A lone tryptophan stood out among the leucines and acidic residues of the binding site, a mostly helical surface on a HEAT repeat domain-containing protein from Actinomadura. The binder was an antibody Fv. Nothing here was measured: every structure and every effect on binding was computed.

Target sequence, possibly one domain of the protein: MREHADAYAGELIGEFAAEADDGLRCLLLELIAEARAPEALGVFRDQLESPDESLRFWAVRGLEMLDSREAEQVLERAREDGWIA

Starting design: VH: EVQLVESGAEVKKPGASVKVSCKASGYTFRYYSIHWVRQAPGQRLEWMGWIFPRIGMPKYSQKFQDRVTITRDTSASTAYMELSSLRSEDTAIYYCARQDLISRRSGPFSYVTALEYWGQGTLVTVSS VL: QSALTQPASVSGSPGQSITISCTGTSSDVGRYNLISWFQQHPGKAPKLMLYDVSKRASGVSSRFSGSKSGNTASLTISGLQAEDEADYYCSSQQSVMVWVFGGGTKLTVL

This is the structural model for those sequences.
């Protein structure tokens, strides 16, 4: 893979799930967002409620970058529930 | 102490390939990304690409993406940069540098990156 | 190109202060504080001086300071010394993976 992180999305998601350090989790979530892989939707959705401002930021960006109907619905629900602006 | 030691100088002909190694020591290799940056004589620093050793994921500069391959060997704590179809303008010093993910920032960013540790540089000369 | 612009050269006398500018765009220098400065003496690898706009790397003299306003980052060296004569590069990240360097500034100490 020369151009995109999408071929690595599954590995990135797995590493994120196993990572305890918030700094490394934020880096991994940013890389997951760059992958633009639909399978990351659940990961982003779960992080919208994180107490960590940076994880919430990359969750929103990741959903925006997916640019799918499902991702838009997740964002709209999060706005209605007050998790994001 | 963190050290990055690169392979020795190389002389190549146009059309050949070169593979430069960067052996890391003094830290947990798989946790820190490695950048490759080159500098032709009298020219500016030029970013070539990056690798995340934890999973082996690379990213390349658009200028080099057709000719560069960046890899790693986790068991050897070593990163590699291979540049193919060499031309005379590829004559340069090739550096590896460790991306430090060392401090958290307030706000939306979770980290501050720095390139504090550099290899000594590998001179690659391409001549006919 | 137009990514990060630095003056080709600057000069100063021992004891004076000088400032080196690094101008980018609203999508790099103006967007994030992921700005670094490197010093490079002839034949040597670049040495990190500042990161995150203004934080000094380990062992770097407090004579080196950094700032940013709008799309321009600045490196200021006070109390110039002969050893400060070198090339200086700024850098900005557009993402965690993608770096851009300035064209470099040759500092001469007269």
């Amino acid at each position: 893979m020369r151009e995109h992180a999408d071929a690595y999305a599954g590995e990135l998601i797995g590493e994120f799930a196993a990572e305890a350090d918030d700094g490394l989790r934020c880096l991994l979530l940013e890389l997951i967002a760059e992958a633009r892989a639909p399978e990351a939707l659940g990961v982003f959705r779960d992080q919208l409620e994180s107490p960590d401002e940076s994880l919430r930021f990359w969750a929103v960006r990741g959903l925006e970058m997916l640019d799918s109907r499902e991702a838009e619905q997740v964002l709209e629900r999060a706005r209605e529930d007050g998790w994001i602006a | 102490e963190v050290q990055l030691v690169e392979s020795g100088a190389e002389v190549k002909k146009p059309g050949a390939s070169v593979k430069v190694s960067c052996k890391a020591s003094g830290y947990t290799f798989r946790y820190y990304s490695i950048h490759w940056v080159r500098q032709a004589p009298g020219q500016r620093l030029e970013w070539m690409g990056w690798i995340f050793p934890r999973i082996g994921m690379p990213k390349y500069s658009q200028k080099f993406q057709d000719r560069v391959t960046i890899t790693r060997d986790t068991s050897a704590s070593t990163a590699y940069m291979e540049l193919s179809s060499l031309r005379s303008e590829d004559t340069a010093i090739y550096y590896c540098a460790r991306q430090d993910l060392i401090s958290r920032r307030s706000g939306p960013f979770s980290y501050v990156t720095a390139l504090e540790y550099w290899g000594q540089g590998t001179l690659v000369t391409v001549s006919s | 190109q137009s990514a990060l612009t630095q003056p080709a050269s600057v000069s100063g006398s021992p004891g004076q202060s000088i400032t080196i500018s690094c101008t980018g765009t609203s999508s790099d220098v103006g967007r994030y504080n992921l700005i670094s400065w490197f010093q490079q003496h002839p034949g040597k690898a670049p040495k990190l001086m500042l990161y995150d706009v203004s934080k000094r790397a380990s062992g770097v003299s407090s004579r080196f300071s950094g700032s940013k306003s709008g799309n321009t980052a600045s490196l200021t060296i006070s109390g110039l010394q002969a050893e400060d004569e070198a090339d200086y590069y700024c850098s900005s990240q557009q993402s965690v993976m993608v770096w851009v360097f300035g064209g470099g500034t040759k500092l001469t100490v007269l």

Binder residues carry H: for the heavy chain or L: for the light chain, and target residues have no prefix. Numbering runs sequentially along each chain and follows no antibody scheme.

In the starting model, CDR-H2 lay against Y8, L12, L28 and L31 and reached the acidic E15 and E19. CDR-H3 covered L24, L27 and E30 and ran its backbone past S54, while CDR-L3 met the stretch from L27 to E34. Each variant was built on the best design so far, called the parent, and compared with it.

## Variant 1: H:G56W

In the presence of H:G56W, predicted binding appeared greatly diminished. The CDR-H2 glycine had only grazed Y8, and with tryptophan there the complex could not be modelled reliably. The large ring may have lacked room between the contact residues H:I55 and H:M57, or the loop may have needed a backbone shape that favors glycine. The starting design remained the parent.

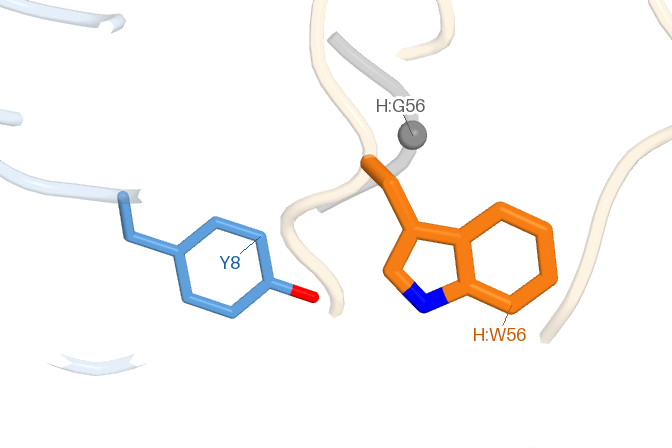
H:G56W beside Y8, with the old side chain in gray, the new one in orange and the target residue in blue. Here and below, any dashes link polar atoms that lie close in one sampled model; the discussion ignores those that don't recur across predictions.

## Variant 2: L:S95R

The computed binding verdict for L:S95R was steady. This CDR-L3 serine sat at the fringe of E30 and E34, and arginine engaged them no further, forming no salt bridge despite its opposite charge. Nearby, L:V96 gained E34 and lost L27, while L:M97 came away from L31 and E34. The replacement was not kept.

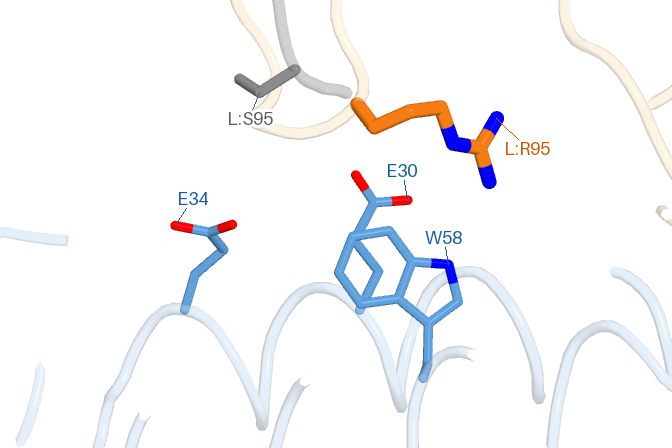
L:S95R with target residues E30, E34 and W58.

## Variant 3: H:F109Y

When H:F109Y was introduced, the prediction was essentially no change in binding. Tyrosine at this CDR-H3 position preserved the backbone hydrogen bond to S54 and added contact with W58. A backbone bond can survive a change of side chain, and the extra aromatic contact apparently offered little net benefit. The parent kept its phenylalanine.

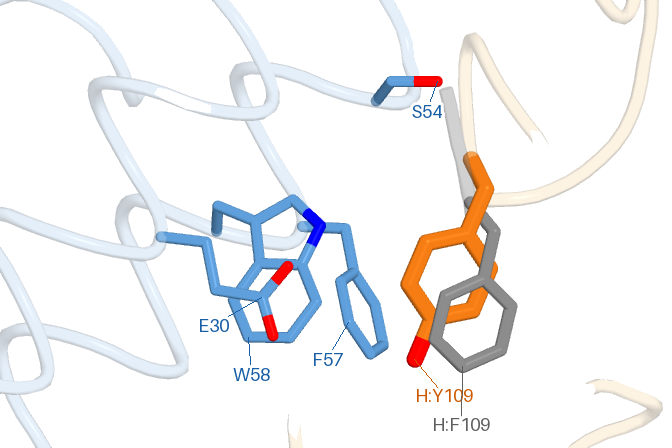
H:F109Y shown with E30, S54, F57 and W58 of the target.

## Variant 4: H:S110H

With H:S110H in place, the binder was predicted to hold the target about as before. Histidine retained the serine's backbone hydrogen bond from CDR-H3 to S54 and also rested against E53, S54 and F57. The added contacts did not explain the flat result, though the cost of burying a polar ring might have offset them. The parent was unchanged.

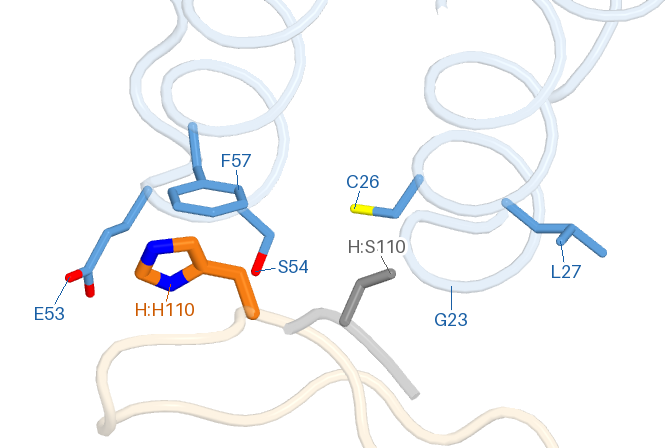
H:S110H among target residues G23, C26, L27, E53, S54 and F57.

## Variant 5: H:M57V

All told, the H:M57V variant was predicted to bind far more weakly. Methionine had stretched from CDR-H2 across A5, Y8 and L12, whereas the valine design gave no trustworthy placement on the target. A short, beta-branched side chain probably could not follow this hydrophobic surface as the long, flexible one had. Methionine stayed.

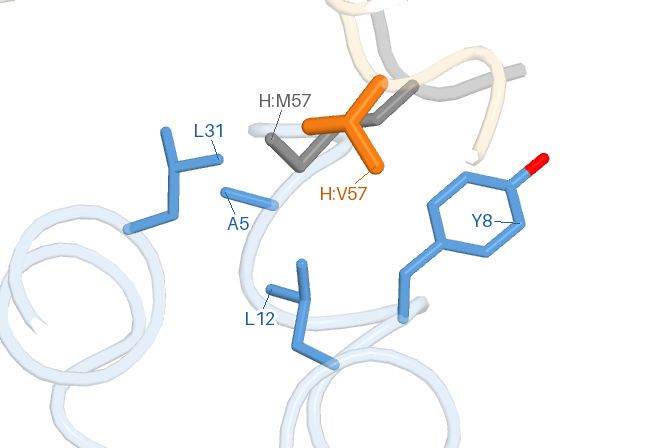
H:M57V near A5, Y8, L12 and L31 of the target.

## Variant 6: H:R54D

In the presence of H:R54D, modelled binding appeared diminished. The CDR-H2 arginine had lain along E15 and formed salt bridges with E15 and E19. Aspartate gave these up and put a negative charge near E15, which likely turned attraction into repulsion. In CDR-H3, H:S110 also lost its backbone hydrogen bond to S54 and picked up G23. The replacement was dropped.

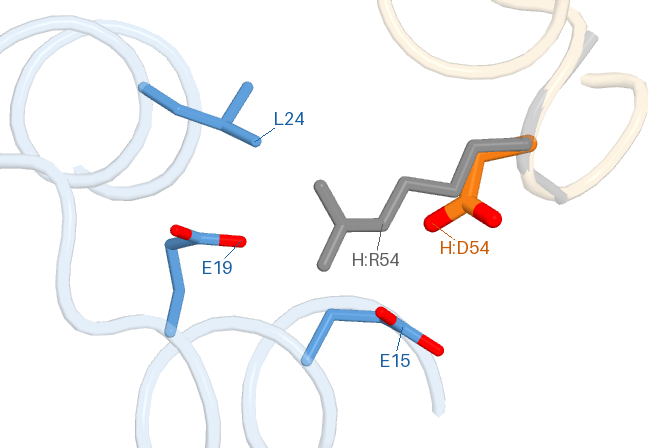
H:R54D with target residues E15, E19 and L24.

## Variant 7: H:R54Y

For H:R54Y, the predicted binding verdict was much worsened. Tyrosine had no positive charge to offer E15 and E19, and no dependable complex emerged. Lost charge alone seemed an incomplete explanation, since even aspartate had done less harm, so the rigid ring may also have fitted poorly. The parent retained arginine.

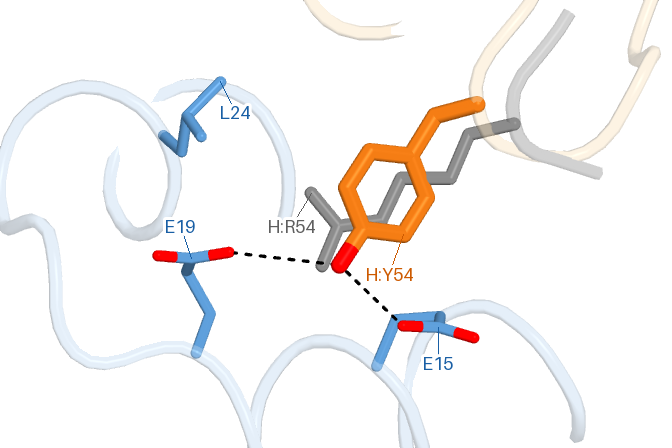
H:R54Y alongside E15, E19 and L24 of the target.

## Variant 8: H:I55Y

When H:I55Y was introduced, the computed verdict was severe impairment of binding. Isoleucine had nestled against Y8, E11 and L12 from CDR-H2. The tyrosine model was too uncertain for its contacts to be read, but a longer, polar-tipped aromatic plausibly crowded a spot suited to a compact aliphatic group. The variant was set aside.

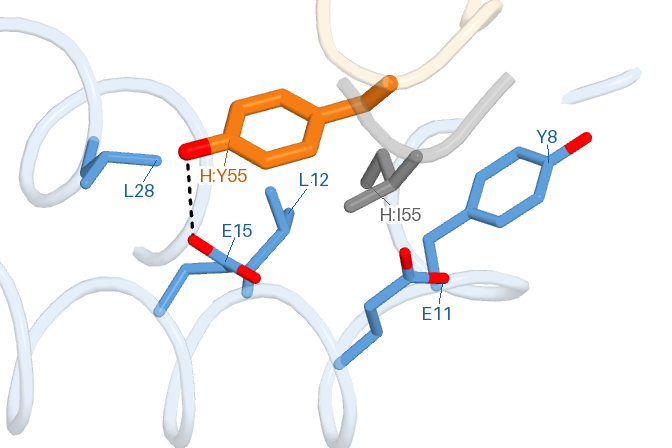
H:I55Y with target residues Y8, E11, L12, E15 and L28.

## Variant 9: H:S110G

Once H:S110G was made, the binder was predicted to grip the target more tightly. The serine's backbone hydrogen bond to S54 disappeared, and glycine only brushed C26 and S54, while neighboring H:F109 gained contact with E30. Removing the side chain may have let CDR-H3 settle more favorably, something the larger histidine had not achieved. This variant became the parent.

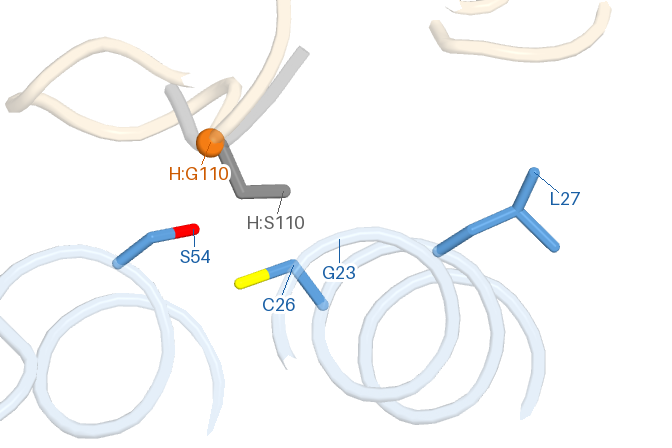
H:S110G near target residues G23, C26, L27 and S54.

## Variant 10: H:S33F

All told, the H:S33F variant was expected to bind more strongly. The CDR-H1 serine had made no lasting contact with the target, whereas phenylalanine reached L27 and L31. Covering these leucines with a nonpolar ring was the likely benefit.

The surroundings adjusted as well. H:F52 gave up those same leucines and H:I55 left Y8, while H:M57 gained L12, H:Y111 leaned onto E30 and L:V96 gained E34. The replacement was carried forward with H:S110G in the new parent.

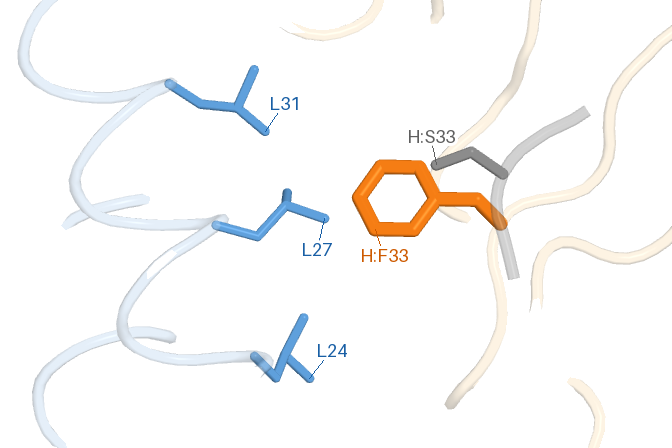
H:S33F with the target leucines L24, L27 and L31.

## Variant 11: H:Y111F

In the presence of H:Y111F, computed binding appeared diminished. This CDR-H3 tyrosine had lain across G23, C26, L27 and E30 and hydrogen-bonded to E30. Phenylalanine, lacking only the hydroxyl, kept just a glancing contact with E30, which suggested that the hydrogen bond had also held the ring in place.

Elsewhere, the backbone bond to S54 passed from H:P108 to H:G107, L:V96 lost W58, and H:I55 regained Y8. Tyrosine was retained.

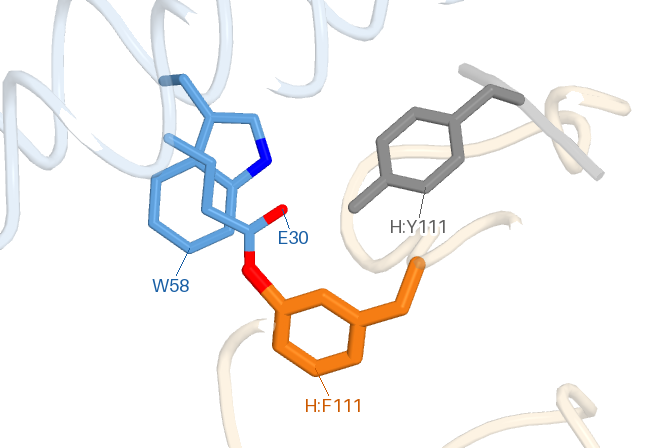
H:Y111F with target residues E30 and W58, the old binder laid onto the new pose.

## Variant 12: H:F33L

The modelled binding verdict for H:F33L was worsened. Leucine made no persistent target contact where phenylalanine had covered L27 and L31, so hydrophobicity without the ring's reach seemed insufficient. H:Y31, H:F52 and H:I55 picked up L24, L31 and Y8, respectively. Against that, H:I55 lost E15, H:R104 lost D22, and H:P108 lost its backbone bond to S54. The parent stood.

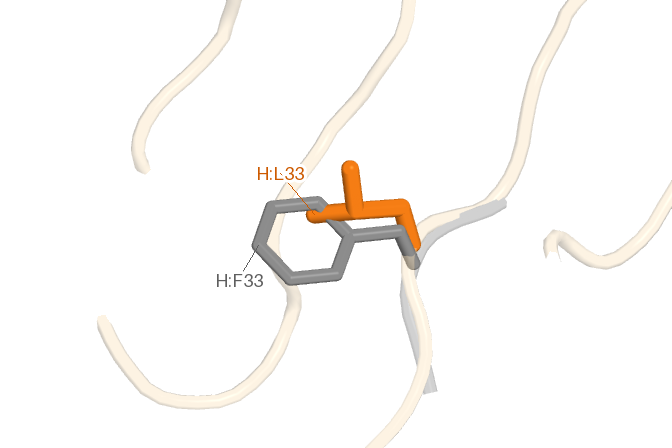
H:F33L with the old binder laid onto the new pose and no target residue close enough to be drawn.

## Variant 13: H:F33Y

When H:F33Y was introduced, the prediction was a large impairment of binding. Tyrosine still touched L27 but no longer L31, which H:M57 now contacted. The H:P108 backbone bond to S54 was lost, as was the packing of H:Y111 against E30 and of L:V96 against E34.

The added hydroxyl probably sat badly among the leucines and disturbed neighboring loops. The same group had been favored at H:Y111, where a carboxylate could accept its hydrogen bond. Phenylalanine stayed.

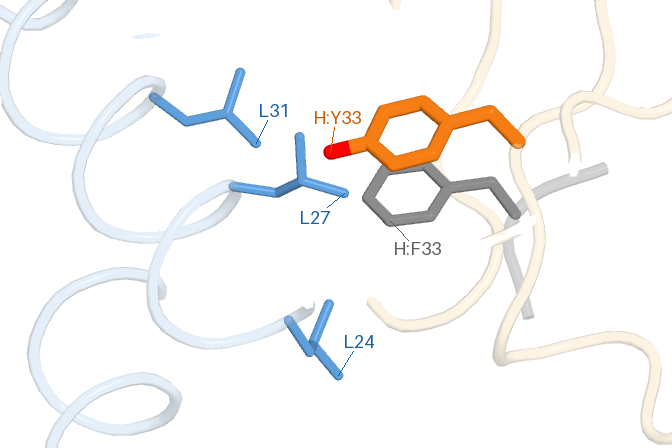
H:F33Y beside L24, L27 and L31 of the target.

## Variant 14: L:V96E

With L:V96E in place, the binder was predicted to hold the target more loosely. The CDR-L3 valine had touched E30, E34 and W58. Glutamate kept E34, made a backbone hydrogen bond to it and formed a salt bridge with R36, but left E30 and W58.

In the heavy chain, H:L101 gained L27, while H:R104 lost D22 and its salt bridge to D52, and H:Y111 no longer rested against E30. The new ion pair apparently could not repay these losses or the cost of another negative charge near an acidic surface. The replacement was discarded.

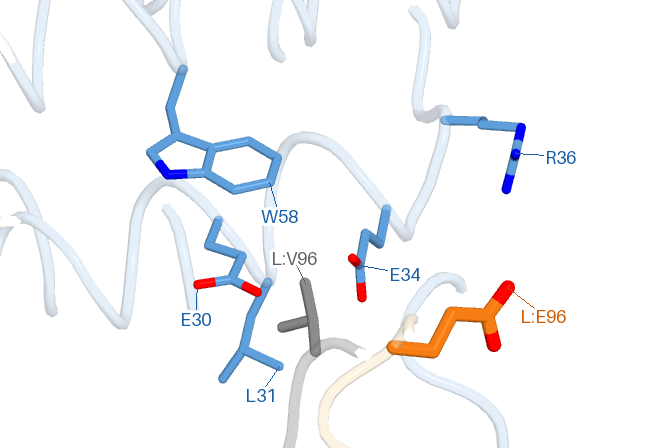
L:V96E with target residues E30, L31, E34, R36 and W58.

## Variant 15: H:G110F

All told, the H:G110F variant was computed to bind more weakly. Glycine had only skimmed C26, E30 and S54, whereas phenylalanine pressed against E53, S54 and F57, and the binder shifted on the target. H:I55 gained Y8 and H:L101 gained L27, but H:R104 parted from D22 and D52, and H:P108 lost its backbone bond to S54. As with histidine, more local contact brought no advantage, and here the bulk seemed to displace other interactions. Glycine was kept.

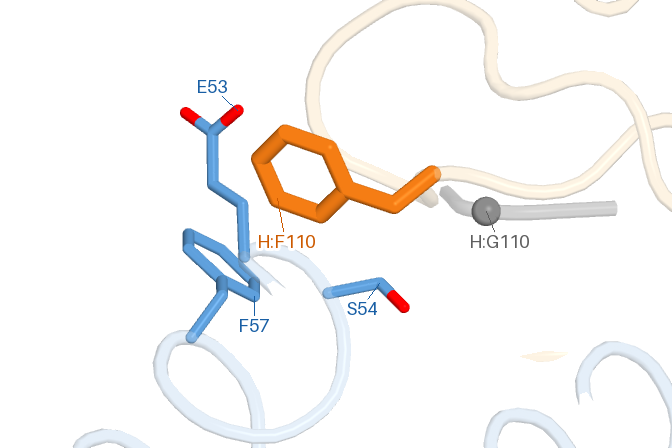
H:G110F against target residues E53, S54 and F57.

## The resulting design

The best design overall was variant 10, carrying H:S110G and H:S33F. It was predicted to bind far better than the starting design, with moderate confidence in the modelled interface.

Final design: VH: EVQLVESGAEVKKPGASVKVSCKASGYTFRYYFIHWVRQAPGQRLEWMGWIFPRIGMPKYSQKFQDRVTITRDTSASTAYMELSSLRSEDTAIYYCARQDLISRRSGPFGYVTALEYWGQGTLVTVSS VL: QSALTQPASVSGSPGQSITISCTGTSSDVGRYNLISWFQQHPGKAPKLMLYDVSKRASGVSSRFSGSKSGNTASLTISGLQAEDEADYYCSSQQSVMVWVFGGGTKLTVL

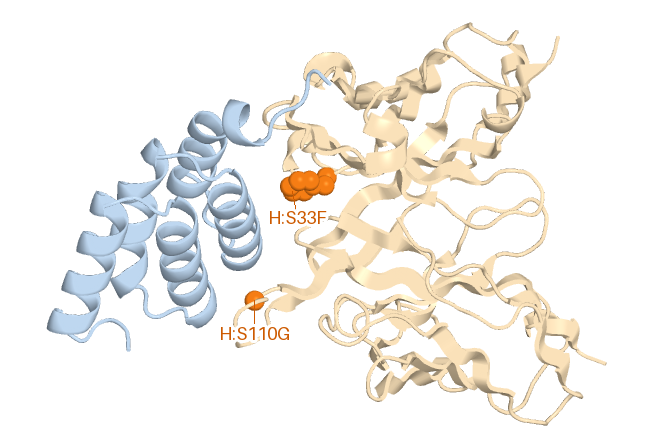
The whole final complex, with the target in pale blue, the binder in pale orange and the side chains that differ from the start as orange spheres.

## What the target favored

The predictions favored nonpolar cover for the target's leucines, with polar partners placed at particular acidic residues. Phenylalanine was preferred at H:33, over L27 and L31. CDR-H2 did best with arginine at H:54 facing E15 and E19, glycine at H:56, and aliphatic isoleucine and methionine at H:55 and H:57 along the helix bearing Y8 and L12. CDR-H3 favored glycine at H:110 and a hydrogen-bonding tyrosine at H:111, and valine suited L:96 better than glutamate. H:W50, H:F52, H:P58, H:L101, H:R104, H:P108 and L:M97 completed the modelled interface but were never varied.

The predictions disfavored large aromatics at H:54 through H:56, a short branched residue at H:57, negative charge at H:54 or L:96, leucine or tyrosine at H:33, and phenylalanine at H:110 or H:111. Extra side-chain contact with the helix from E53 to W58 brought no predicted gain, so the one place where added bulk paid off was over L27 and L31.